# Shaping a minibinder against the molybdopterin synthase sulfur carrier subunit

The target, the sulfur carrier subunit of molybdopterin synthase: MNKVIFFAQIRELIGTECIMLEASQLSVSCLIEQLSKRGDQWLLAFKESSVLCAVNQTLVDFNYIVQEGDEIAFFPPVTGG

The starting binder, 79 residues long: QPPFLSKAIAKKLFGKPGHIGAKDFVAILKILQKHRLTKKQKEKLKKKALNHIKKAIETGDKESLKDAYKALALVEELQ

A model of the two together, with the target as the first chain:
Amino acid sequence: MNKVIFFAQIRELIGTECIMLEASQLSVSCLIEQLSKRGDQWLLAFKESSVLCAVNQTLVDFNYIVQEGDEIAFFPPVTGG
Amino acid sequence: QPPFLSKAIAKKLFGKPGHIGAKDFVAILKILQKHRLTKKQKEKLKKKALNHIKKAIETGDKESLKDAYKALALVEELQ
């Protein structure tokens, strides 16, 4: 079981700050694809954002394979306005 | 010793402008504490923290000001 946390404009578009789901053995890119299929606002959040991912508070690339119990955070770039 | 951000991650993190409030910026800075940053990357984060302070003062938003000062303190602690 994995906790997935959403920050900033990703949270605002989706309408929730976190969810629980089983994502173990998925790559981060595969997880994004599954989350994008949840609805139009989910697709918009991941399509419009240059999204970054942290696992257990460590930044990872999208090839990272999720492990059981991992806490996953999605957030946008920090620079700009 | 913590690792530097990969080139790909650094490009994303500091690339396109994103809308991020002071509270969310604090949360991201806590994640960045587990990484080494270049001097240039730290200066970009400091500039953003100072801009949050400026905007919070201009709007009189006390919660944003509190978070913006917290962000500045976290930037000063970055490796």

The site spans the target's strands, including Phe7, Leu52 and Phe75, a loop from Gln57 to Phe62, a helical patch at Gln9 and Arg11, and the tail from Pro76 onward. The binder's three helices gather around target Val78, and the loop between the first two runs beside the tail.

All structures and outcomes here are computed predictions that no experiment has checked. Each design is made from, and compared with, the best one so far, called the reference.

## The first two helices

Binder Ile9, in the first helix, rests against target Leu59 and Val60. Does Ile9Leu raise, lower or preserve binding?

It is predicted to preserve it, and the reference stays. Leu9 keeps the contact with target Leu59 but loses Val60, which suggests that a similarly sized side chain covering Leu59 is enough.

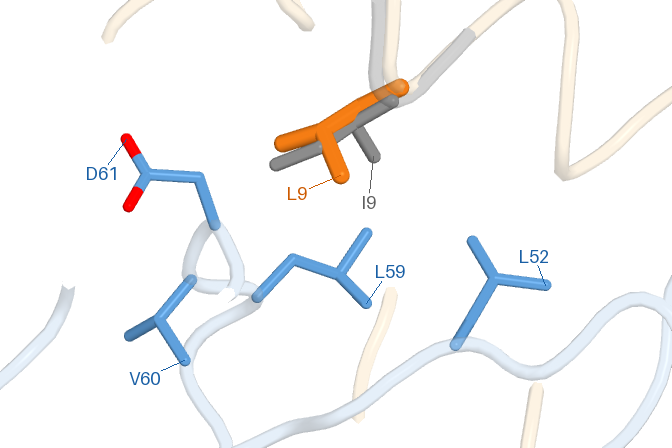
Ile9Leu, with the old side chain in gray, the new one in orange, and target Leu52, Leu59, Val60 and Asp61 in blue. Here and below, any dashes link polar atoms that lie close in one sampled model; the text follows the consensus of the predictions, so the two can differ.

Suppose the same isoleucine, lying on target Leu59 and Val60, undergoes the swap Ile9Ser. Would that be an upgrade?

No, a predicted downgrade. Ser9 loses both contacts and only grazes target Leu52. Serine is probably too short to cover this nonpolar patch.

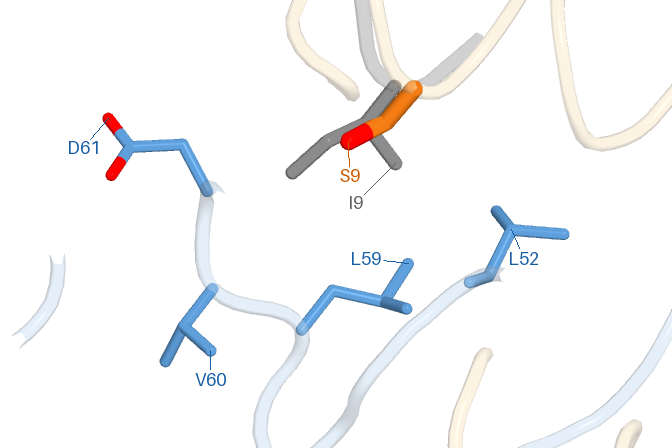
Ile9Ser beside target Leu52, Leu59, Val60 and Asp61.

Binder Leu13 sits against target Leu52 and Val78 and shares a backbone hydrogen bond with Val78. Is Leu13Tyr beneficial, detrimental or neutral?

Strongly detrimental, as modelled. No reliable bound arrangement emerges, so the new contacts are unknown. A rigid ring tipped with a hydroxyl may not fit the space that leucine fills.

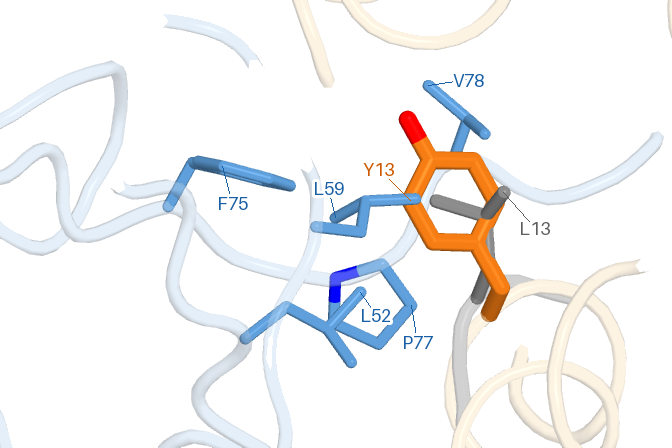
Leu13Tyr with target Leu52, Leu59, Phe75 and Val78.

In the second helix, binder Ile28 touches target Phe75 and Val78. Is Ile28Pro worse at binding than the reference?

Yes, it is predicted to be far worse. Pro28 touches the same two residues, while binder Ile31 gains target Leu59 and binder Lys34 bonds to the backbone of target Asn56. Binder Lys48 loses its hold on target Val78. Proline lacks the amide hydrogen that a helix needs, so strain in the helix is a likely cause.

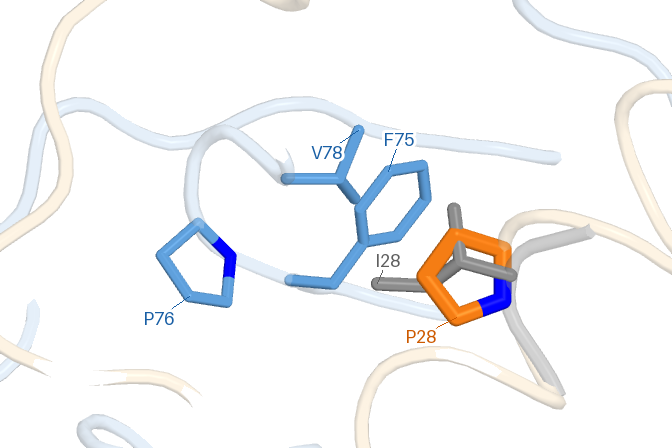
Ile28Pro facing target Phe75, Pro76 and Val78.

## Along the target's tail

Binder Lys48, in the third helix, leans on target Val78 and hydrogen-bonds to its backbone. Lys48Gly: keep or toss?

Keep; predicted binding improves, and this design becomes the reference. Gly48 has no lasting target contact, but binder Pro17 now meets target Thr79, and the backbone of binder His19 bonds to target Gln9. Removing lysine's length or positive charge may let the tail and the binder's loop settle together.

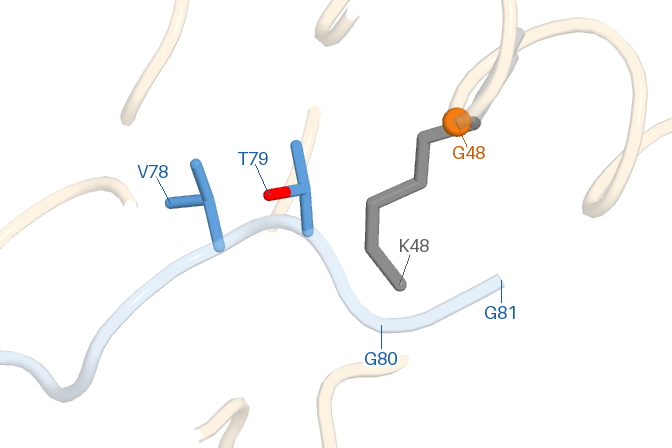
Lys48Gly near target Val78, Thr79, Gly80 and Gly81.

Binder Gly15 grazes target Pro77, His19 makes that backbone bond to target Gln9, and Phe25 lies against target Val78. Is the effect of Gly15Asn + His19Asn + Phe25Pro on affinity positive, negative or null?

Sharply negative in the prediction, with no dependable placement on the target. A proline in the second helix and a less flexible loop are both plausible causes, but the three swaps cannot be separated.

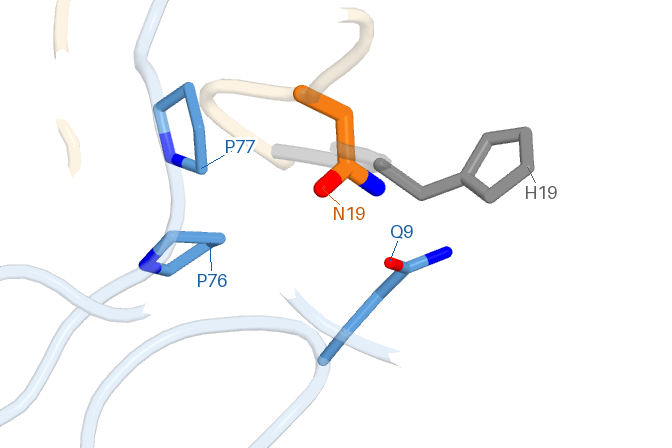
His19Asn with target Gln9, Pro76 and Pro77.

Binder Asn51, in the third helix, only brushes target Gly81. Does Asn51Arg raise, lower or preserve binding?

It preserves computed binding and is not carried forward. Arg51 skims target Thr79 and Gly80, and binder Lys44 gains contact with target Gly81. The tip of the tail may be too mobile to reward such contacts.

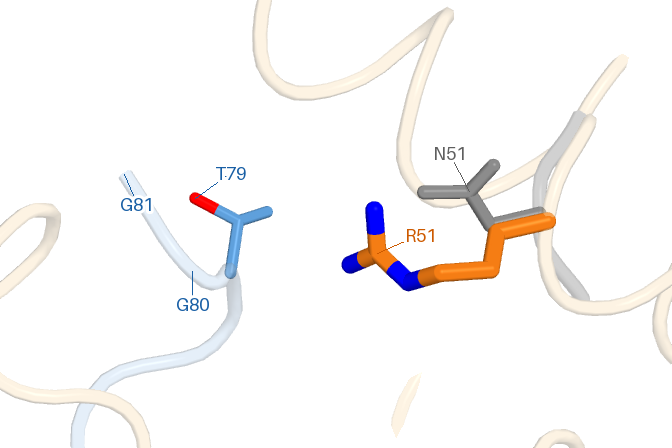
Asn51Arg beside target Thr79, Gly80 and Gly81.

## The binder's loop and its flanking helices

Binder Gly18 shares a backbone hydrogen bond with target Pro77. Binder His35 touches target Thr58 and Leu59 and bonds to the latter's backbone, while Asn51 brushes target Gly81. Would Gly18Tyr + His35Gln + Asn51Ser be an upgrade?

No, a modelled downgrade. Tyr18 spreads over target Gln9, Ser49, Ser50, Pro76 and Pro77 and bonds to the backbones of target Glu48 and Ser50, but the backbone bonds from binder positions 18 and 19 disappear. Gln35 keeps only its packing against target Leu59, and Ser51 still brushes Gly81. The lost bonds may outweigh the gains, though this design alone singles out no swap.

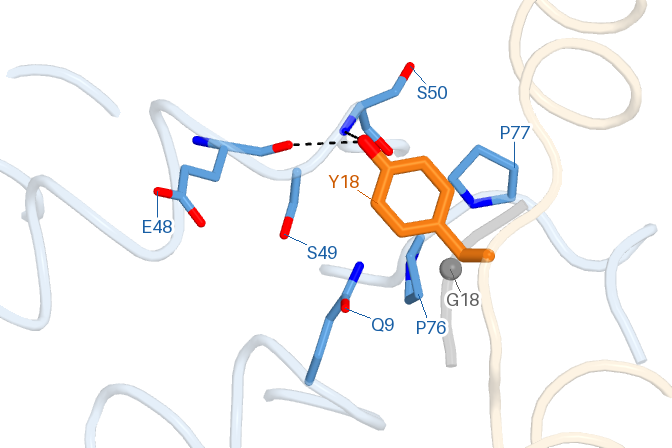
Gly18Tyr among target Gln9, Glu48, Ser49, Ser50, Pro76 and Pro77.

Binder Ile9 covers target Leu59 and Val60, Leu13 holds target Leu52 and Val78, and Lys44 just reaches target Thr79. Which label fits Ile9Val + Leu13Phe + Lys44Asn: beneficial, detrimental or neutral?

Detrimental, by a large predicted margin. Val9 retains only target Leu59, and Asn44 grazes target Gly80. Phe13 adds target Leu59 and Phe75 but loses the backbone bond to Val78. As with tyrosine, a ring may be too bulky here, although the other swaps could contribute.

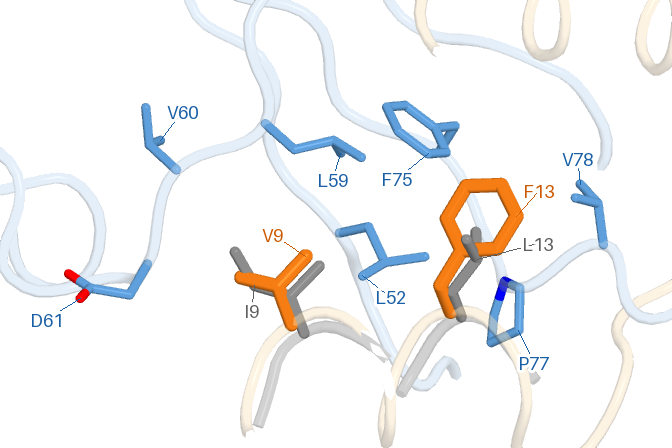
Leu13Phe and Ile9Val with target Leu52, Leu59, Val60, Phe75 and Val78.

Consider binder Gly18 again, with its backbone bond to target Pro77. Is Gly18Tyr on its own worse at binding than the reference?

Yes, it is expected to be worse. Tyr18 touches target Gln9, Ser49, Pro76 and Pro77 and bonds to the backbones of target Glu48 and Ser50. Once more, binder positions 18 and 19 lose their backbone bonds. This swap is enough to do harm, probably because glycine allows a loop shape worth more than the added contacts.

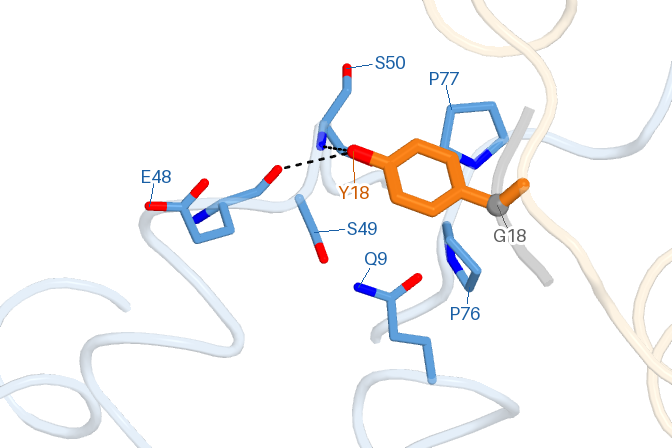
Gly18Tyr near target Gln9, Glu48, Ser50 and Pro77.

## Around the second helix

Binder Ile28 lies on target Phe75 and Val78, Leu32 skims target Leu59, and Lys34 rests on target Gln57. Ile28Gln + Leu32Val + Lys34Gln: keep or toss?

Toss; predicted binding worsens greatly. Gln28 keeps both neighbours and bonds to the backbone of target Pro76, Val32 has no stable contact, and Gln34 hardly reaches target Gln57. Binder Ile31 gains target Leu59, but binder His19 and His35 lose their hydrogen bonds. Burying a polar amide between nonpolar residues is one possible cost among several.

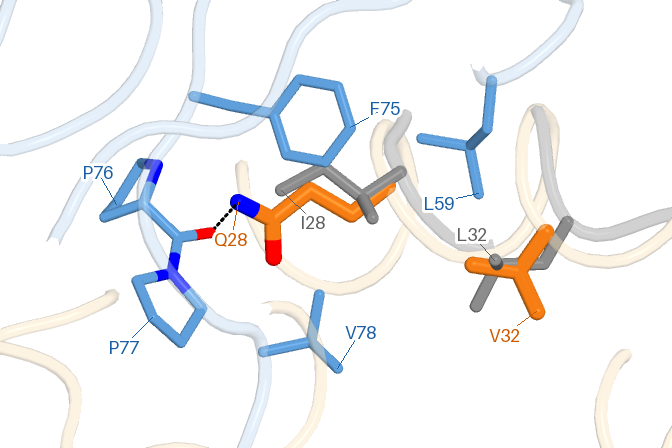
Ile28Gln and Leu32Val with target Leu59, Phe75, Pro76 and Val78.

Binder Lys34 lies alongside target Gln57. Is the effect of Lys34Met on affinity positive, negative or null?

Null, as computed, so lysine stays. Met34 makes the same contact, suggesting that a long side chain serves here with or without a charge.

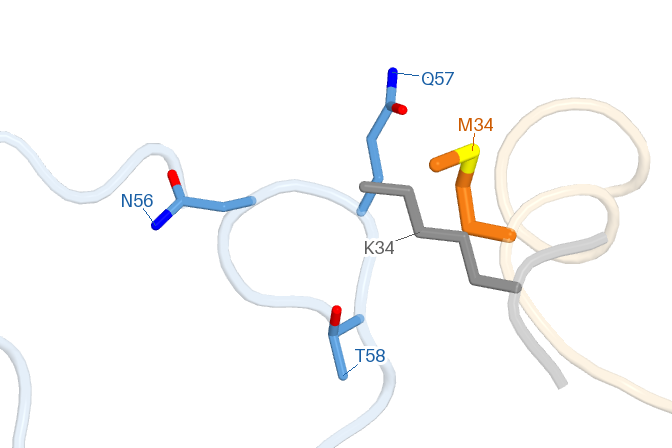
Lys34Met beside target Asn56, Gln57 and Thr58.

Binder Gly18 bonds to target Pro77, Leu32 lightly touches target Leu59, and Lys34 meets target Gln57. Does Gly18Leu + Leu32Phe + Lys34Ser raise, lower or preserve binding?

It lowers predicted binding steeply. Leu18 touches target Pro76 but gives up the backbone bond. Phe32 reaches target Leu59 and Val78, and Ser34 bonds to the backbone of target Gln57. Losing Gly18 is again a suspect, though crowding by the new ring could also matter.

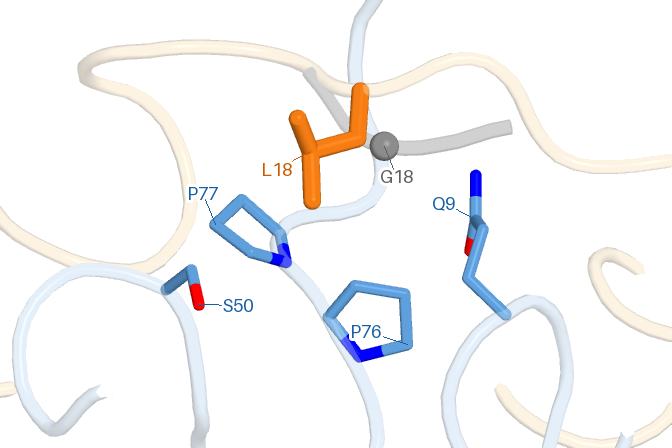
Gly18Leu with target Gln9, Ser50, Pro76 and Pro77.

Binder Leu13 holds target Leu52 and Val78, Lys16 grazes target Pro77, and Ile31 sits on target Ala54 and Gln57. Would Leu13Asn + Lys16Ile + Ile31Ala be an upgrade?

No, a large predicted downgrade, and the binder shifts on the target. Asn13 has no persistent contact, Ile16 brushes target Gln9, and Ala31 meets target Phe7. Binder Ile28 also gains Phe7, and Leu32 gains target Leu59 and Phe75. However, binder Ile9 loses both partners, and binder Lys12 loses its bond to the backbone of target Val51. Removing two large nonpolar side chains together probably unseats the binder.

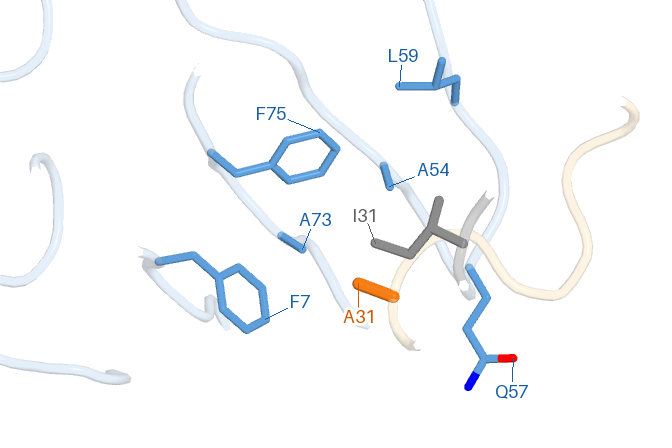
Ile31Ala among target Phe7, Ala54, Gln57 and Phe75.

## The edges of the site

In the binder's loop, Pro17 rests against target Thr79. Is Pro17Gly beneficial, detrimental or neutral?

Beneficial in the prediction, and this design becomes the reference. Gly17 trades that contact for a hydrogen bond from its backbone to target Gln9. Without proline's ring, the backbone gains an amide hydrogen and more freedom to turn, which likely helps it reach this partner.

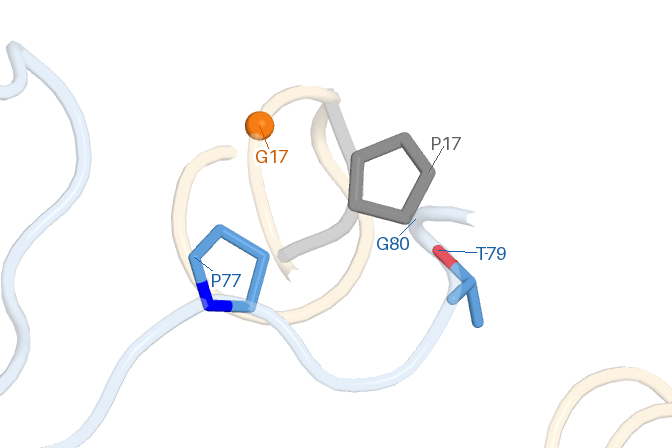
Pro17Gly near target Pro77, Thr79 and Gly80.

Binder Ile9 covers target Leu59 and Val60, Ala27 touches target Phe7, and Gly48 has no steady partner. Is Ile9His + Ala27Gly + Gly48Glu worse at binding than the reference?

No, it is predicted to be better, and all three swaps are kept. His9 retains both contacts and adds hydrogen bonds to target Asp61 and the Val60 backbone. Gly27 only skims target Phe7, which binder Ile28 now reaches, and Glu48 lies against target Val78 and Thr79. Binder Gly18 and Asp24 gain bonds to the backbones of target Thr79 and Ala8, respectively, while binder His35 stops packing against target Leu59. Histidine's mix of bulk and polarity plausibly suits this edge, but no single swap can take the credit.

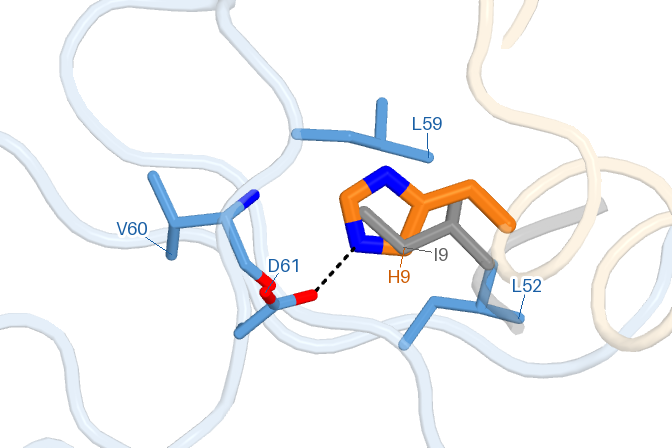
Ile9His beside target Leu52, Leu59, Val60 and Asp61.

## The whole interface

The best design carries Ile9His + Pro17Gly + Ala27Gly + Lys48Glu relative to the start. It is predicted to bind far better, with a confidently modelled interface.

Its sequence: QPPFLSKAHAKKLFGKGGHIGAKDFVGILKILQKHRLTKKQKEKLKKEALNHIKKAIETGDKESLKDAYKALALVEELQ

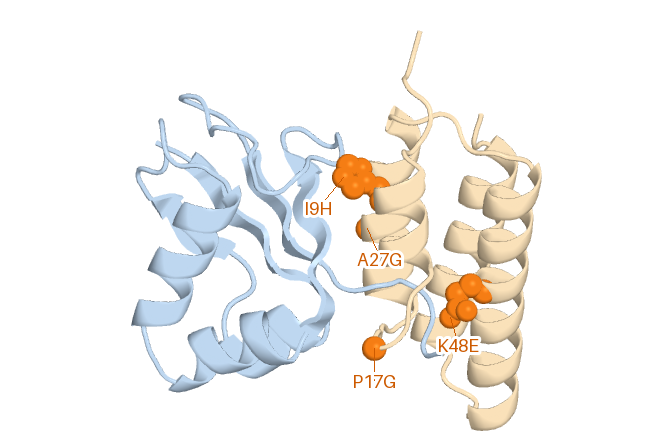
The final complex, with the target in pale blue, the binder in pale orange, and side chains that differ from the start as orange spheres.

What does this target want from a binder?

The predictions favor a nonpolar core in which binder Leu13, Phe14, Ile20, Phe25 and Ile28 surround target Val78, with Ile28 and Ile31 covering target Phe7 and Phe75. Around it, binder Lys12 and His35 bond to the target's backbone, and binder Asp24 forms a salt bridge with target Arg11.

They also favor glycine at binder positions 17 and 18, in a loop whose backbone bonds to target Gln9 and Thr79. Position 9 appears to need enough bulk to cover target Leu59, with histidine offering extra hydrogen bonds. Position 48 does better with glycine than lysine and holds glutamate in the best design. Position 34 accepts lysine or methionine, and 51 accepts asparagine or arginine.

The predictions disfavor serine at binder position 9, tyrosine at 13 or 18, and proline at 28. Combined swaps also cast doubt on phenylalanine or asparagine at 13, leucine at 18, proline at 25 and glutamine at 28. Extra side-chain contacts seem a poor trade when they cost backbone hydrogen bonds to the target's tail.